Researcher: The target is a carrier domain-containing protein from Streptomyces: MNDTARQYDAVIREALVTHSDLGDTAREVDRDADLYAIGLTSLHSVRVLLSVEDALGVEIPEQHVGRALFSSIGHFNDVLLDITGSTSGAAR

The starting antibody Fv is: VH: QVQLVQSGAEVKKPGASVKVSCKASGYISPLSHIHWVRQAPGQGLEWMGRILEYFFIIKYAPRLQDRVTMTRDTSTSTVYMELSSLRSEDTAVYYCARGESISSLKYWGQGTTVTVSS VL: DVVMTQSPLSLPVTLGQPASISCKSSQSLLNRRGNTSLHWFQQRPGQSPRRLIYKVSNRASGVPDRFSGSGSGTDFTLKISRVEAEDVGVYYCMQNHRGLSTFGQGTRLEIK

This is the structural model for those sequences.
Amino acid sequence: MNDTARQYDAVIREALVTHSDLGDTAREVDRDADLYAIGLTSLHSVRVLLSVEDALGVEIPEQHVGRALFSSIGHFNDVLLDITGSTSGAAR
Amino acid sequence: QVQLVQSGAEVKKPGASVKVSCKASGYISPLSHIHWVRQAPGQGLEWMGRILEYFFIIKYAPRLQDRVTMTRDTSTSTVYMELSSLRSEDTAVYYCARGESISSLKYWGQGTTVTVSS
Amino acid sequence: DVVMTQSPLSLPVTLGQPASISCKSSQSLLNRRGNTSLHWFQQRPGQSPRRLIYKVSNRASGVPDRFSGSGSGTDFTLKISRVEAEDVGVYYCMQNHRGLSTFGQGTRLEIK
Repeated sequence: MNDTARQYDAVIREALVTHSDLGDTAREVDRDADLYAIGLTSLHSVRVLLSVEDALGVEIPEQHVGRALFSSIGHFNDVLLDITGSTSGAAR
Repeated sequence: QVQLVQSGAEVKKPGASVKVSCKASGYISPLSHIHWVRQAPGQGLEWMGRILEYFFIIKYAPRLQDRVTMTRDTSTSTVYMELSSLRSEDTAVYYCARGESISSLKYWGQGTTVTVSS
Repeated sequence: DVVMTQSPLSLPVTLGQPASISCKSSQSLLNRRGNTSLHWFQQRPGQSPRRLIYKVSNRASGVPDRFSGSGSGTDFTLKISRVEAEDVGVYYCMQNHRGLSTFGQGTRLEIK
């Protein structure tokens, strides 16, 4: 995982700590775990999304916004990498 | 309460660099940004950039990105702004500011006067 | 890239009268979430700037209710319903769309 992916992972986890009932456990949650299955609510997911966008200074396209975005920390991270051009293909 | 305390005034010659510090006291959310804003004598405010200190994620104002560098020391809750290749038009008061979100700028430091003269 | 244009740049006002300051952006500040990151700051003579209004119309803590903000898209207004002597200073709008911020040129409010 490149340095940008590590940064985004950490930002997502901190937003989950701050804006959801997951609390401190969000720092240790498996990146592939279904966040709704472990207690993330729709209201808190909106707050998490807004917090991540603010922290990174990005705006996630509406096509990615929805329940699927929070299917896992890993998926959320992948969407962020794609929209910022920071994927492994971003060797360009 | 959150307080931002900046380093003291500096006098520099053209071509030199200056490094201004901004130390936060009180609780700092990992999602809180520190912004740098400068104001030349008799002029308006100019945004220079911001740093998300905890994660070391930075955005610079495009006009300044080739001369400004922001760094941090998380152990002391201090951020630094370094401006290189100084010119007389860089004479200004340099402010740091912090908020609960990227856009709020709720708390402001006292300002650091930097004078660039030959 | 977003240019913020304030008018007027100098605003002499009689005590007790209303004041209005315009701020226009070169592009819409409305994001896809329906939020607008447009803020107003006051700088009294010899002081650091202080936040007055955030996100268009939200008054910051400790700011008197005679200050109000409005607007949408590209056009924004700060109003002072009755100017007091302590309101002397320079007023700035600032945008923070997509993590890059710019200030307007400032409006100097003076008592005439």

Modeller: Every structure and binding outcome here is a computed prediction, and none comes from an experiment.

Researcher: With each chain numbered sequentially and target residues left unprefixed, what does the light-chain edit L:Arg32→Leu do?

Modeller: Predicted binding is improved, and this mutant becomes the template for further edits. This CDR-L1 position gives up its salt bridge to Glu59 but keeps its backbone hydrogen bond and packing there. L:Asn31 and L:Arg98 now also rest against Glu59, while heavy-chain H:Phe55 loses a backbone hydrogen bond to Gln7. Closer packing around Glu59 may outweigh the lost charge pair.

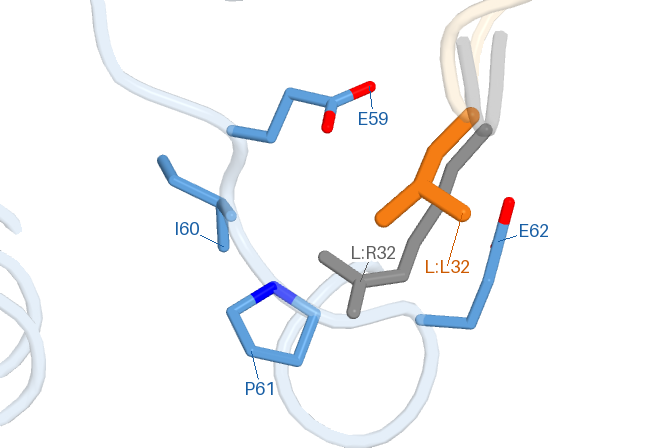
L:Arg32→Leu beside Glu59 and Ile60, with the old side chain gray, the new one orange and target residues blue. Dashes in these pictures mark polar contacts in a single prediction; the text counts only contacts that most of the models share.

Researcher: What about H:Leu52→Lys?

Modeller: The modelled interaction gets much weaker. The CDR-H2 leucine lies at the edge of Val11 and Ala55, and the mutant has no reliable placement on the target. Those nonpolar neighbours probably offer a charge little compensation for losing water.

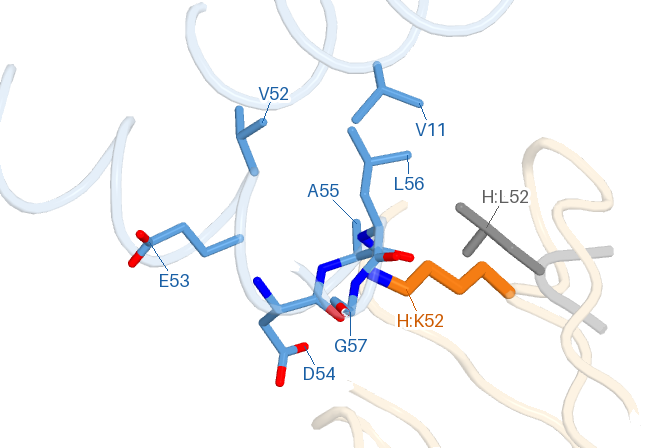
H:Leu52→Lys overlaid on the template's pose, near Val11 and Ala55.

Researcher: And H:His33→Arg/L:Asn35→Gln?

Modeller: This mutant is predicted to bind far worse. H:His33 sits against Ala55 and hydrogen-bonds to its backbone, whereas L:Asn35 has no consistent contact. The new pose is uncertain. A long arginine may not fit the histidine's place, but the edits are not separated.

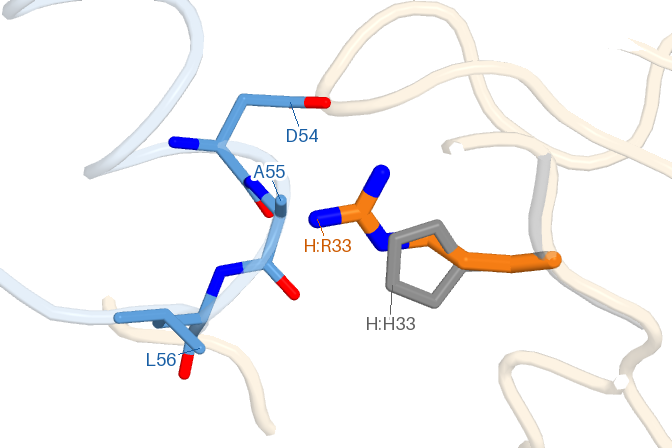
H:His33→Arg overlaid on the template's pose, near Asp54 and Ala55.

Researcher: How does H:Leu31→Arg/H:Ser103→Asn fare?

Modeller: Predicted binding is greatly reduced. In the template, H:Leu31 of CDR-H1 lies against Glu14 and H:Ser103 of CDR-H3 grazes Asp54. Arginine could in principle pair with the glutamate, but no dependable pose emerges to support that.

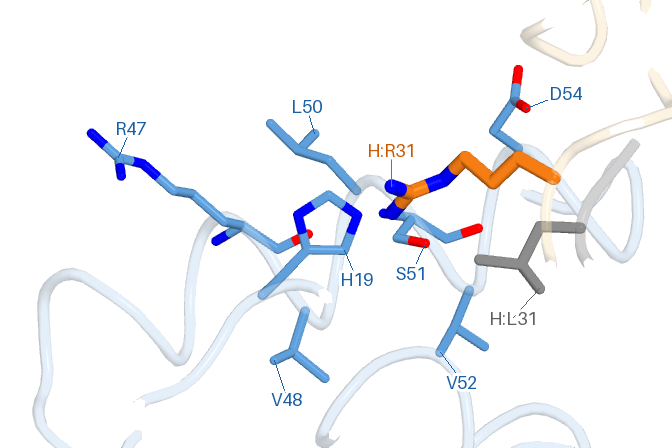
H:Leu31→Arg overlaid on the template's pose, with His19, Ser51 and Asp54.

Researcher: What happens with H:Phe56→Lys/H:Ser101→Arg/L:Asn31→Tyr?

Modeller: The predicted effect is strongly negative. Beforehand, H:Phe56 makes a backbone hydrogen bond to Gln7, H:Ser101 brushes Asp54 and L:Asn31 leans on Glu59. With separate parts of the interface altered and the resulting pose unclear, no single edit can be blamed.

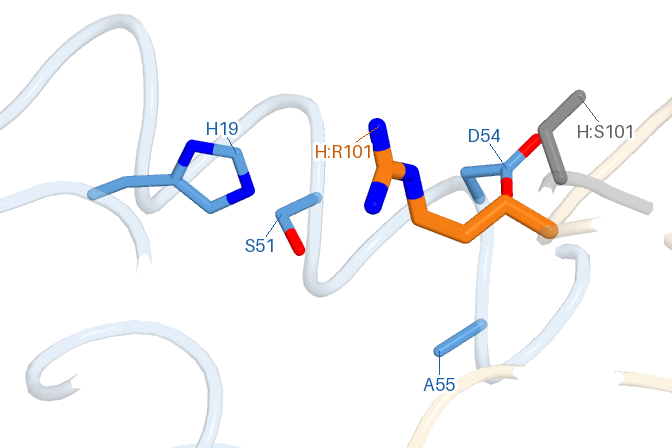
H:Ser101→Arg overlaid on the template's pose, near Ser51 and Asp54.

Researcher: And H:Leu31→Val/H:Ser101→Thr?

Modeller: It is far inferior by the score. The leucine against Glu14 and the serine near Asp54 both give way to residues that branch close to the backbone. Shorter reach at H:31 or altered loop shape could matter, though the mutant's pose is too uncertain to tell.

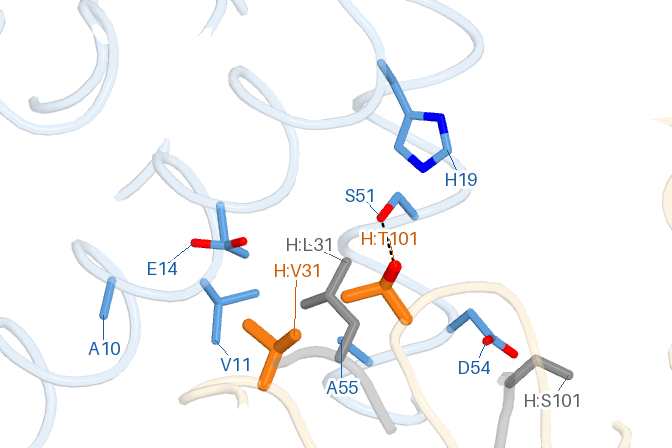
H:Leu31→Val/H:Ser101→Thr with Glu14, Asp54 and Ala55.

Researcher: What does L:Arg33→Lys do?

Modeller: Predicted binding is reduced. The arginine forms salt bridges with Glu53 and Glu62, hydrogen-bonds to the Ile60 backbone and lies along Leu50 and Glu53. The lysine mutant cannot be placed reliably. Charge alone seems insufficient, perhaps because arginine's broad guanidinium group can engage several partners at once.

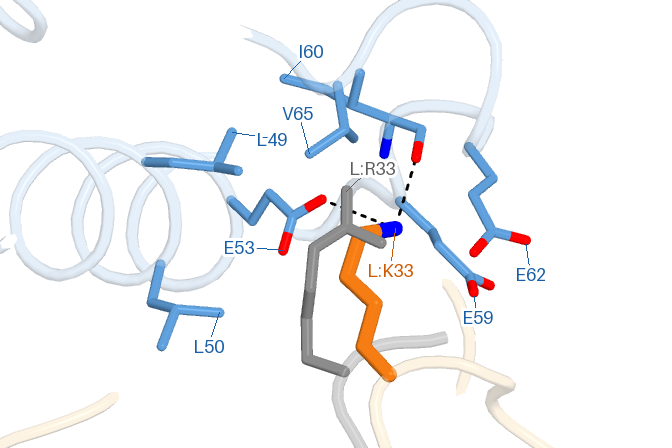
L:Arg33→Lys among Leu50, Glu53, Ile60 and Glu62.

Researcher: How about H:Leu31→Phe/H:Ser103→Thr?

Modeller: The modelled interaction gets stronger, making this the template. Where leucine meets only Glu14, phenylalanine also reaches Ala15 and Ala55, while H:Thr103 has no persistent contact. H:Tyr54 gains packing against Glu14 as H:Pro30 loses it, and H:His33 loses its hydrogen bond and packing at Ala55. The ring plausibly fills space beside the small helical alanines, although its effect is not isolated.

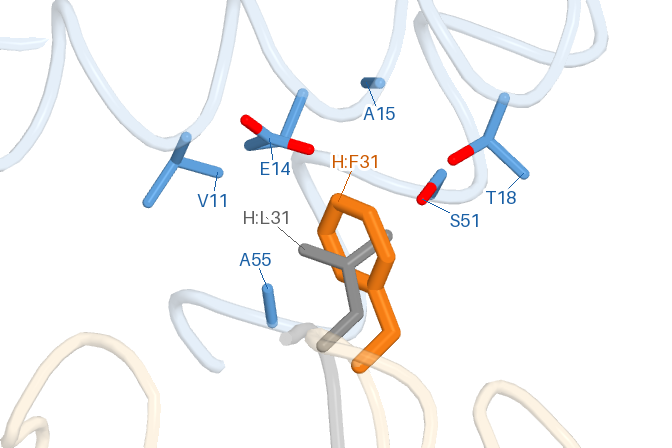
H:Leu31→Phe with Glu14, Ala15 and Ala55.

Researcher: What comes of H:Tyr54→Phe/H:Ile57→Leu?

Modeller: The mutant is predicted to bind worse. The ring at H:54 still meets Glu14, and H:Leu57 keeps the packing on Gln7 while adding Leu56. These contacts do not explain the decline.

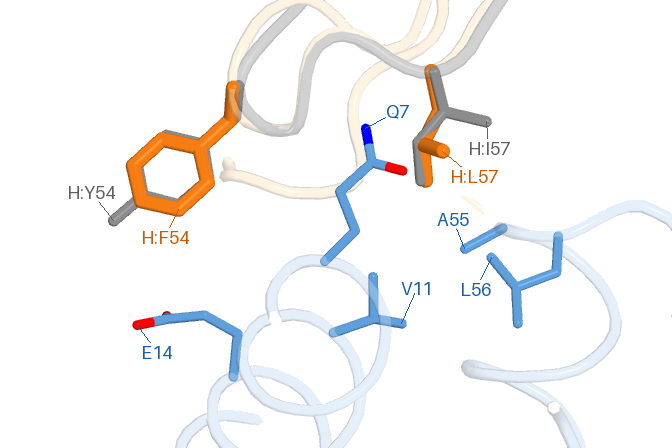
H:Tyr54→Phe/H:Ile57→Leu with Gln7, Glu14 and Leu56.

Researcher: And H:Ser101→Thr/L:Leu32→Ser/L:His97→Leu?

Modeller: The predicted effect is negative. In this template H:Ser101 hydrogen-bonds to Asp54, which threonine only skims. L:Ser32 hydrogen-bonds to Glu59 but lacks leucine's packing, L:97 loses a faint contact with Glu59, and L:Arg33 stops packing against Glu53. Several small losses may add up.

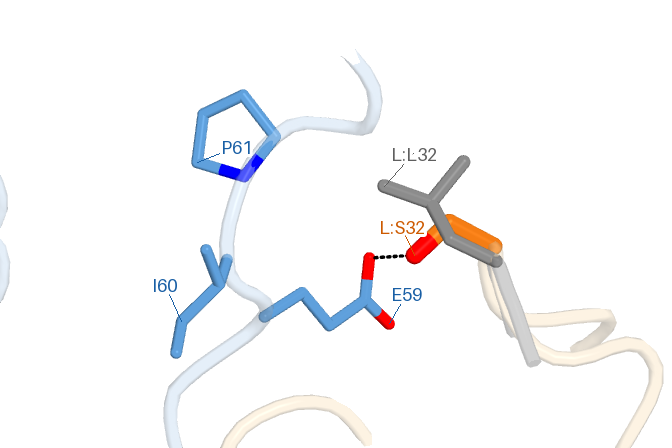
L:Leu32→Ser beside Glu59, Ile60 and Pro61.

Researcher: What about H:Phe31→Leu/L:Asn31→Asp?

Modeller: Predicted binding is sharply reduced. Leucine keeps Glu14 but gives up Ala15 and Ala55. The earlier H:Pro30 and H:His33 contacts return, and H:Tyr54 loses its packing. Meanwhile, L:Asp31 puts a negative charge close to Glu59. Repulsion and loss of the ring probably both contribute.

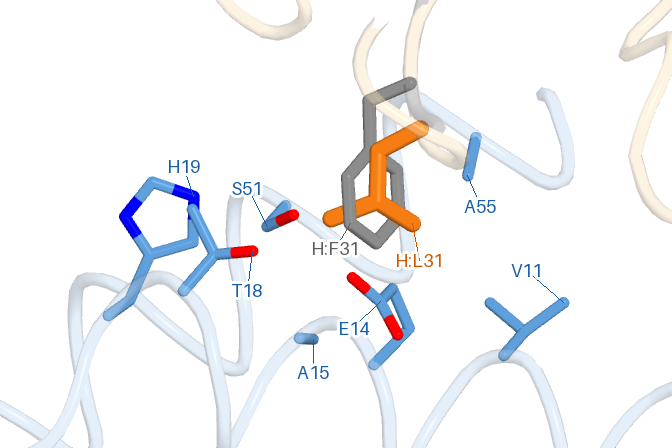
H:Phe31→Leu with Glu14, Ala15 and Ala55.

Researcher: How does H:Pro30→His fare?

Modeller: Predicted binding is essentially unchanged, so the template keeps proline. Histidine turns a marginal contact with Glu14 into a hydrogen bond, and H:Phe56 gains a backbone hydrogen bond to Gln7. Such bonds may do little more than replace bonds to water.

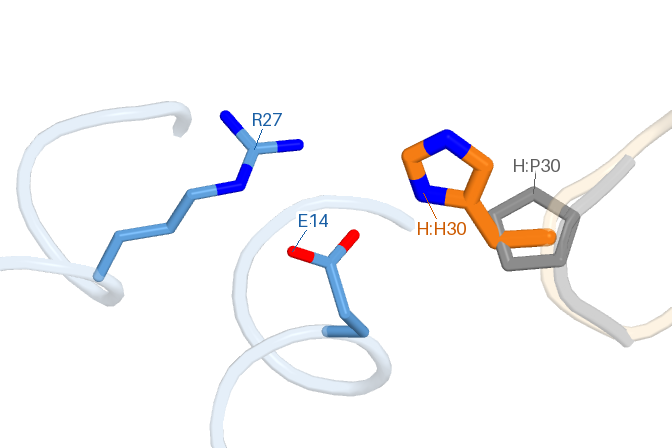
H:Pro30→His with Glu14 and Arg27.

Researcher: What happens with H:Phe31→Leu/H:Ile102→Lys/L:Leu32→His?

Modeller: The modelled interaction gets far weaker. The edits remove the ring spanning Glu14, Ala15 and Ala55, replace the leucine against Glu59, and put lysine where isoleucine just reaches Asp54. No trustworthy pose results, so lost packing is only a possible cause.

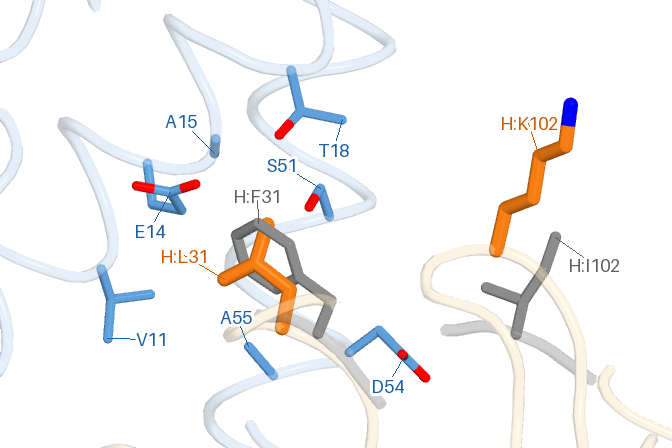
H:Phe31→Leu/H:Ile102→Lys with Glu14, Ala15, Asp54 and Ala55.

Researcher: And L:Leu32→Ile/L:Asn35→Tyr?

Modeller: It is about level by the score, and the template stays. Isoleucine preserves the backbone hydrogen bond and packing at Glu59, and tyrosine, like asparagine, only grazes Leu50. L:Asn31 gains packing on Glu59 and H:Phe56 a backbone bond to Gln7, without evident benefit. Either aliphatic residue seems acceptable at L:32.

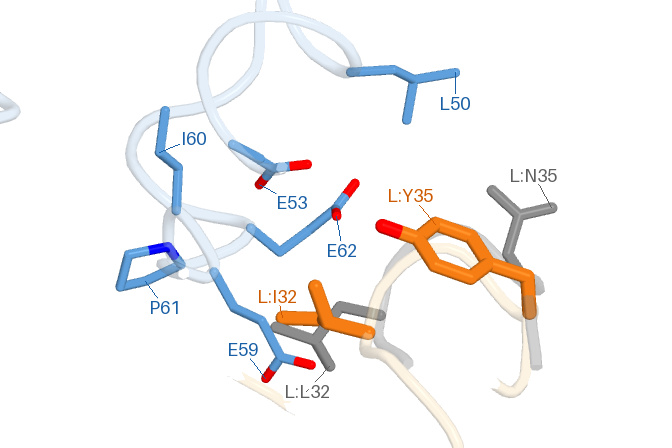
L:Leu32→Ile/L:Asn35→Tyr with Leu50, Glu53 and Glu59.

Researcher: What does H:Phe55→Glu/L:Leu32→Phe/L:Arg98→Asn do?

Modeller: This mutant is predicted to bind much worse. In the template, H:Phe55 covers Ala10, Val11 and Glu14, while L:Leu32 and L:Arg98 flank Glu59, the arginine forming a salt bridge. The new pose is unresolved, but placing an acid near Glu14 and removing the charged partner of Glu59 could both be costly.

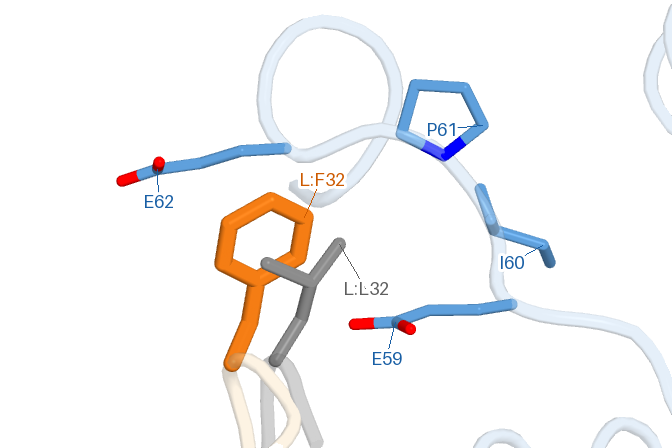
L:Leu32→Phe beside Glu59, Ile60 and Pro61.

Researcher: How about H:His33→Arg/H:Leu52→Val/L:Arg98→Asn?

Modeller: The predicted effect is large and negative. H:His33 lightly contacts Asp54 and Ala55, H:Leu52 rests on Ala55, and L:Arg98 pairs with Glu59. The mutant lacks a credible pose. Both H:Arg33 and L:Asn98 recur from earlier poor mutants, making them suspects, though neither appears alone.

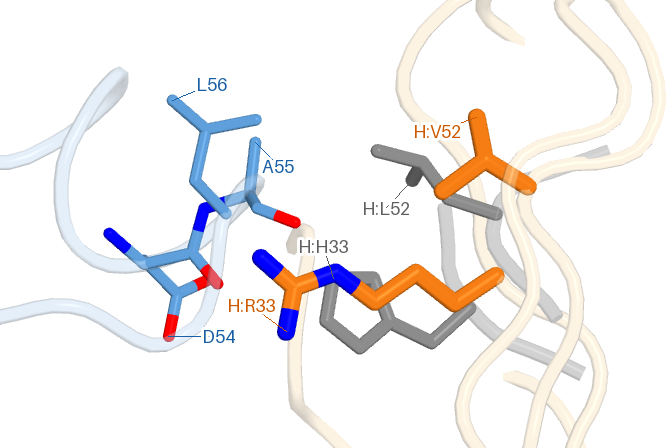
H:His33→Arg/H:Leu52→Val overlaid on the template's pose, near Asp54, Ala55 and Leu56.

Researcher: What comes of H:Ser101→Pro/H:Ile102→Gly?

Modeller: The mutant is superior by the score and becomes the template. Proline packs against Asp54 in place of serine's hydrogen bond, and glycine drops isoleucine's faint contact there. A rigid proline beside a flexible glycine may favor a suitable CDR-H3 turn, but their contributions cannot be separated.

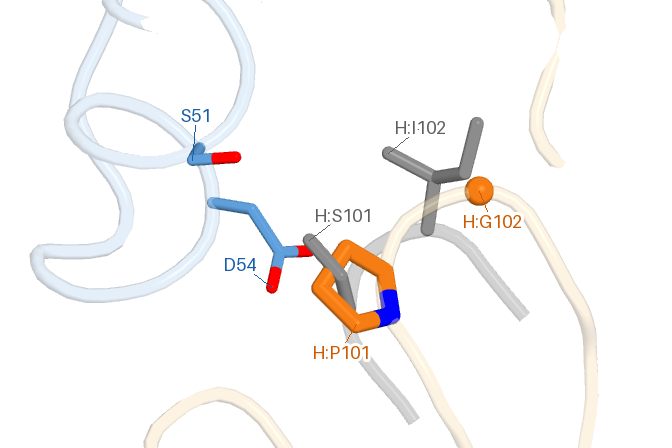
H:Ser101→Pro/H:Ile102→Gly with Ser51 and Asp54.

Researcher: And H:His33→Asn/H:Phe56→Asn/L:Asn31→Arg?

Modeller: Predicted binding is improved, and these edits join the template. L:31 goes from brushing Glu59 to forming a salt bridge with Asp54. H:Asn56 makes a backbone hydrogen bond to Gln7, which phenylalanine only skims here, and H:Asn33 loses histidine's slight contact with Asp54. H:Pro30 regains packing on Glu14. Against that, H:Phe31 loses packing on Ser51, L:Arg33 its packing on Glu53, and H:Arg50 its hydrogen bond to the Asp54 backbone. The new salt bridge is a plausible contributor, but the gain belongs to the edits together.

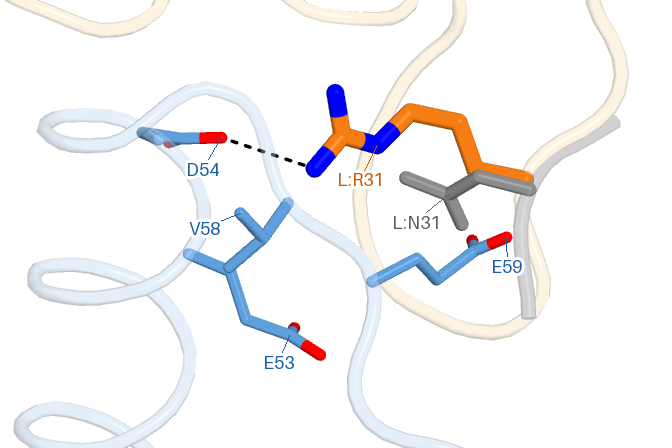
L:Asn31→Arg with Glu53, Asp54 and Glu59.

Researcher: Which design is best overall?

Modeller: This latest template, which is predicted to bind far better than the start. It carries H:Leu31→Phe/H:His33→Asn/H:Phe56→Asn/H:Ser101→Pro/H:Ile102→Gly/H:Ser103→Thr and L:Asn31→Arg/L:Arg32→Leu.

Its sequence is: VH: QVQLVQSGAEVKKPGASVKVSCKASGYISPFSNIHWVRQAPGQGLEWMGRILEYFNIIKYAPRLQDRVTMTRDTSTSTVYMELSSLRSEDTAVYYCARGEPGTSLKYWGQGTTVTVSS VL: DVVMTQSPLSLPVTLGQPASISCKSSQSLLRLRGNTSLHWFQQRPGQSPRRLIYKVSNRASGVPDRFSGSGSGTDFTLKISRVEAEDVGVYYCMQNHRGLSTFGQGTRLEIK

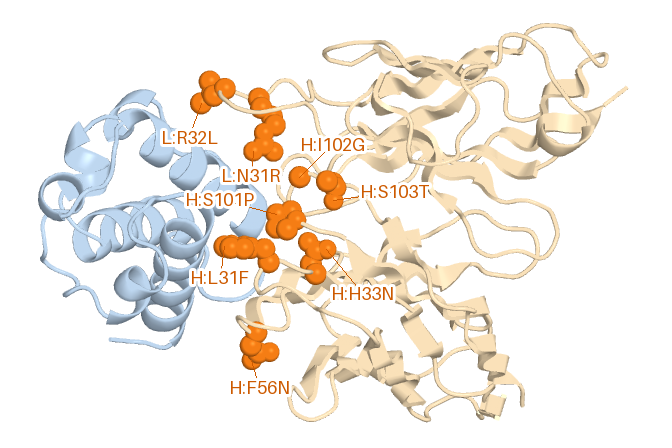
The whole final complex, with the target pale blue, the binder pale orange and side chains that differ from the start as orange spheres.

Researcher: What does this target want from a binder?

Modeller: The predictions favor light-chain arginines facing its acidic stretch: L:Arg33 at Glu53 and Glu62, L:Arg98 at Glu59 and L:Arg31 at Asp54. L:32 does better with an aliphatic side chain against Glu59, keeping the backbone hydrogen bond.

On the heavy chain, they favor aromatic and nonpolar packing against the helices: H:Phe31 across Glu14, Ala15 and Ala55, H:Phe55 over Ala10, Val11 and Glu14, H:Leu52 on Ala55, and H:Pro101 on Asp54 and Ala55. H:Pro30 and H:Tyr54 add contact at Glu14, as do H:Asn56 and H:Ile57 at Gln7.

Single edits argue against lysine at H:52 or L:33. Combined edits warn, less certainly, against acids at L:31 or H:55, arginine at H:33, smaller side chains at H:31 and removing L:Arg98. Positive charge appears useful where it can pair with an acid, while the nonpolar patches are best met with nonpolar side chains.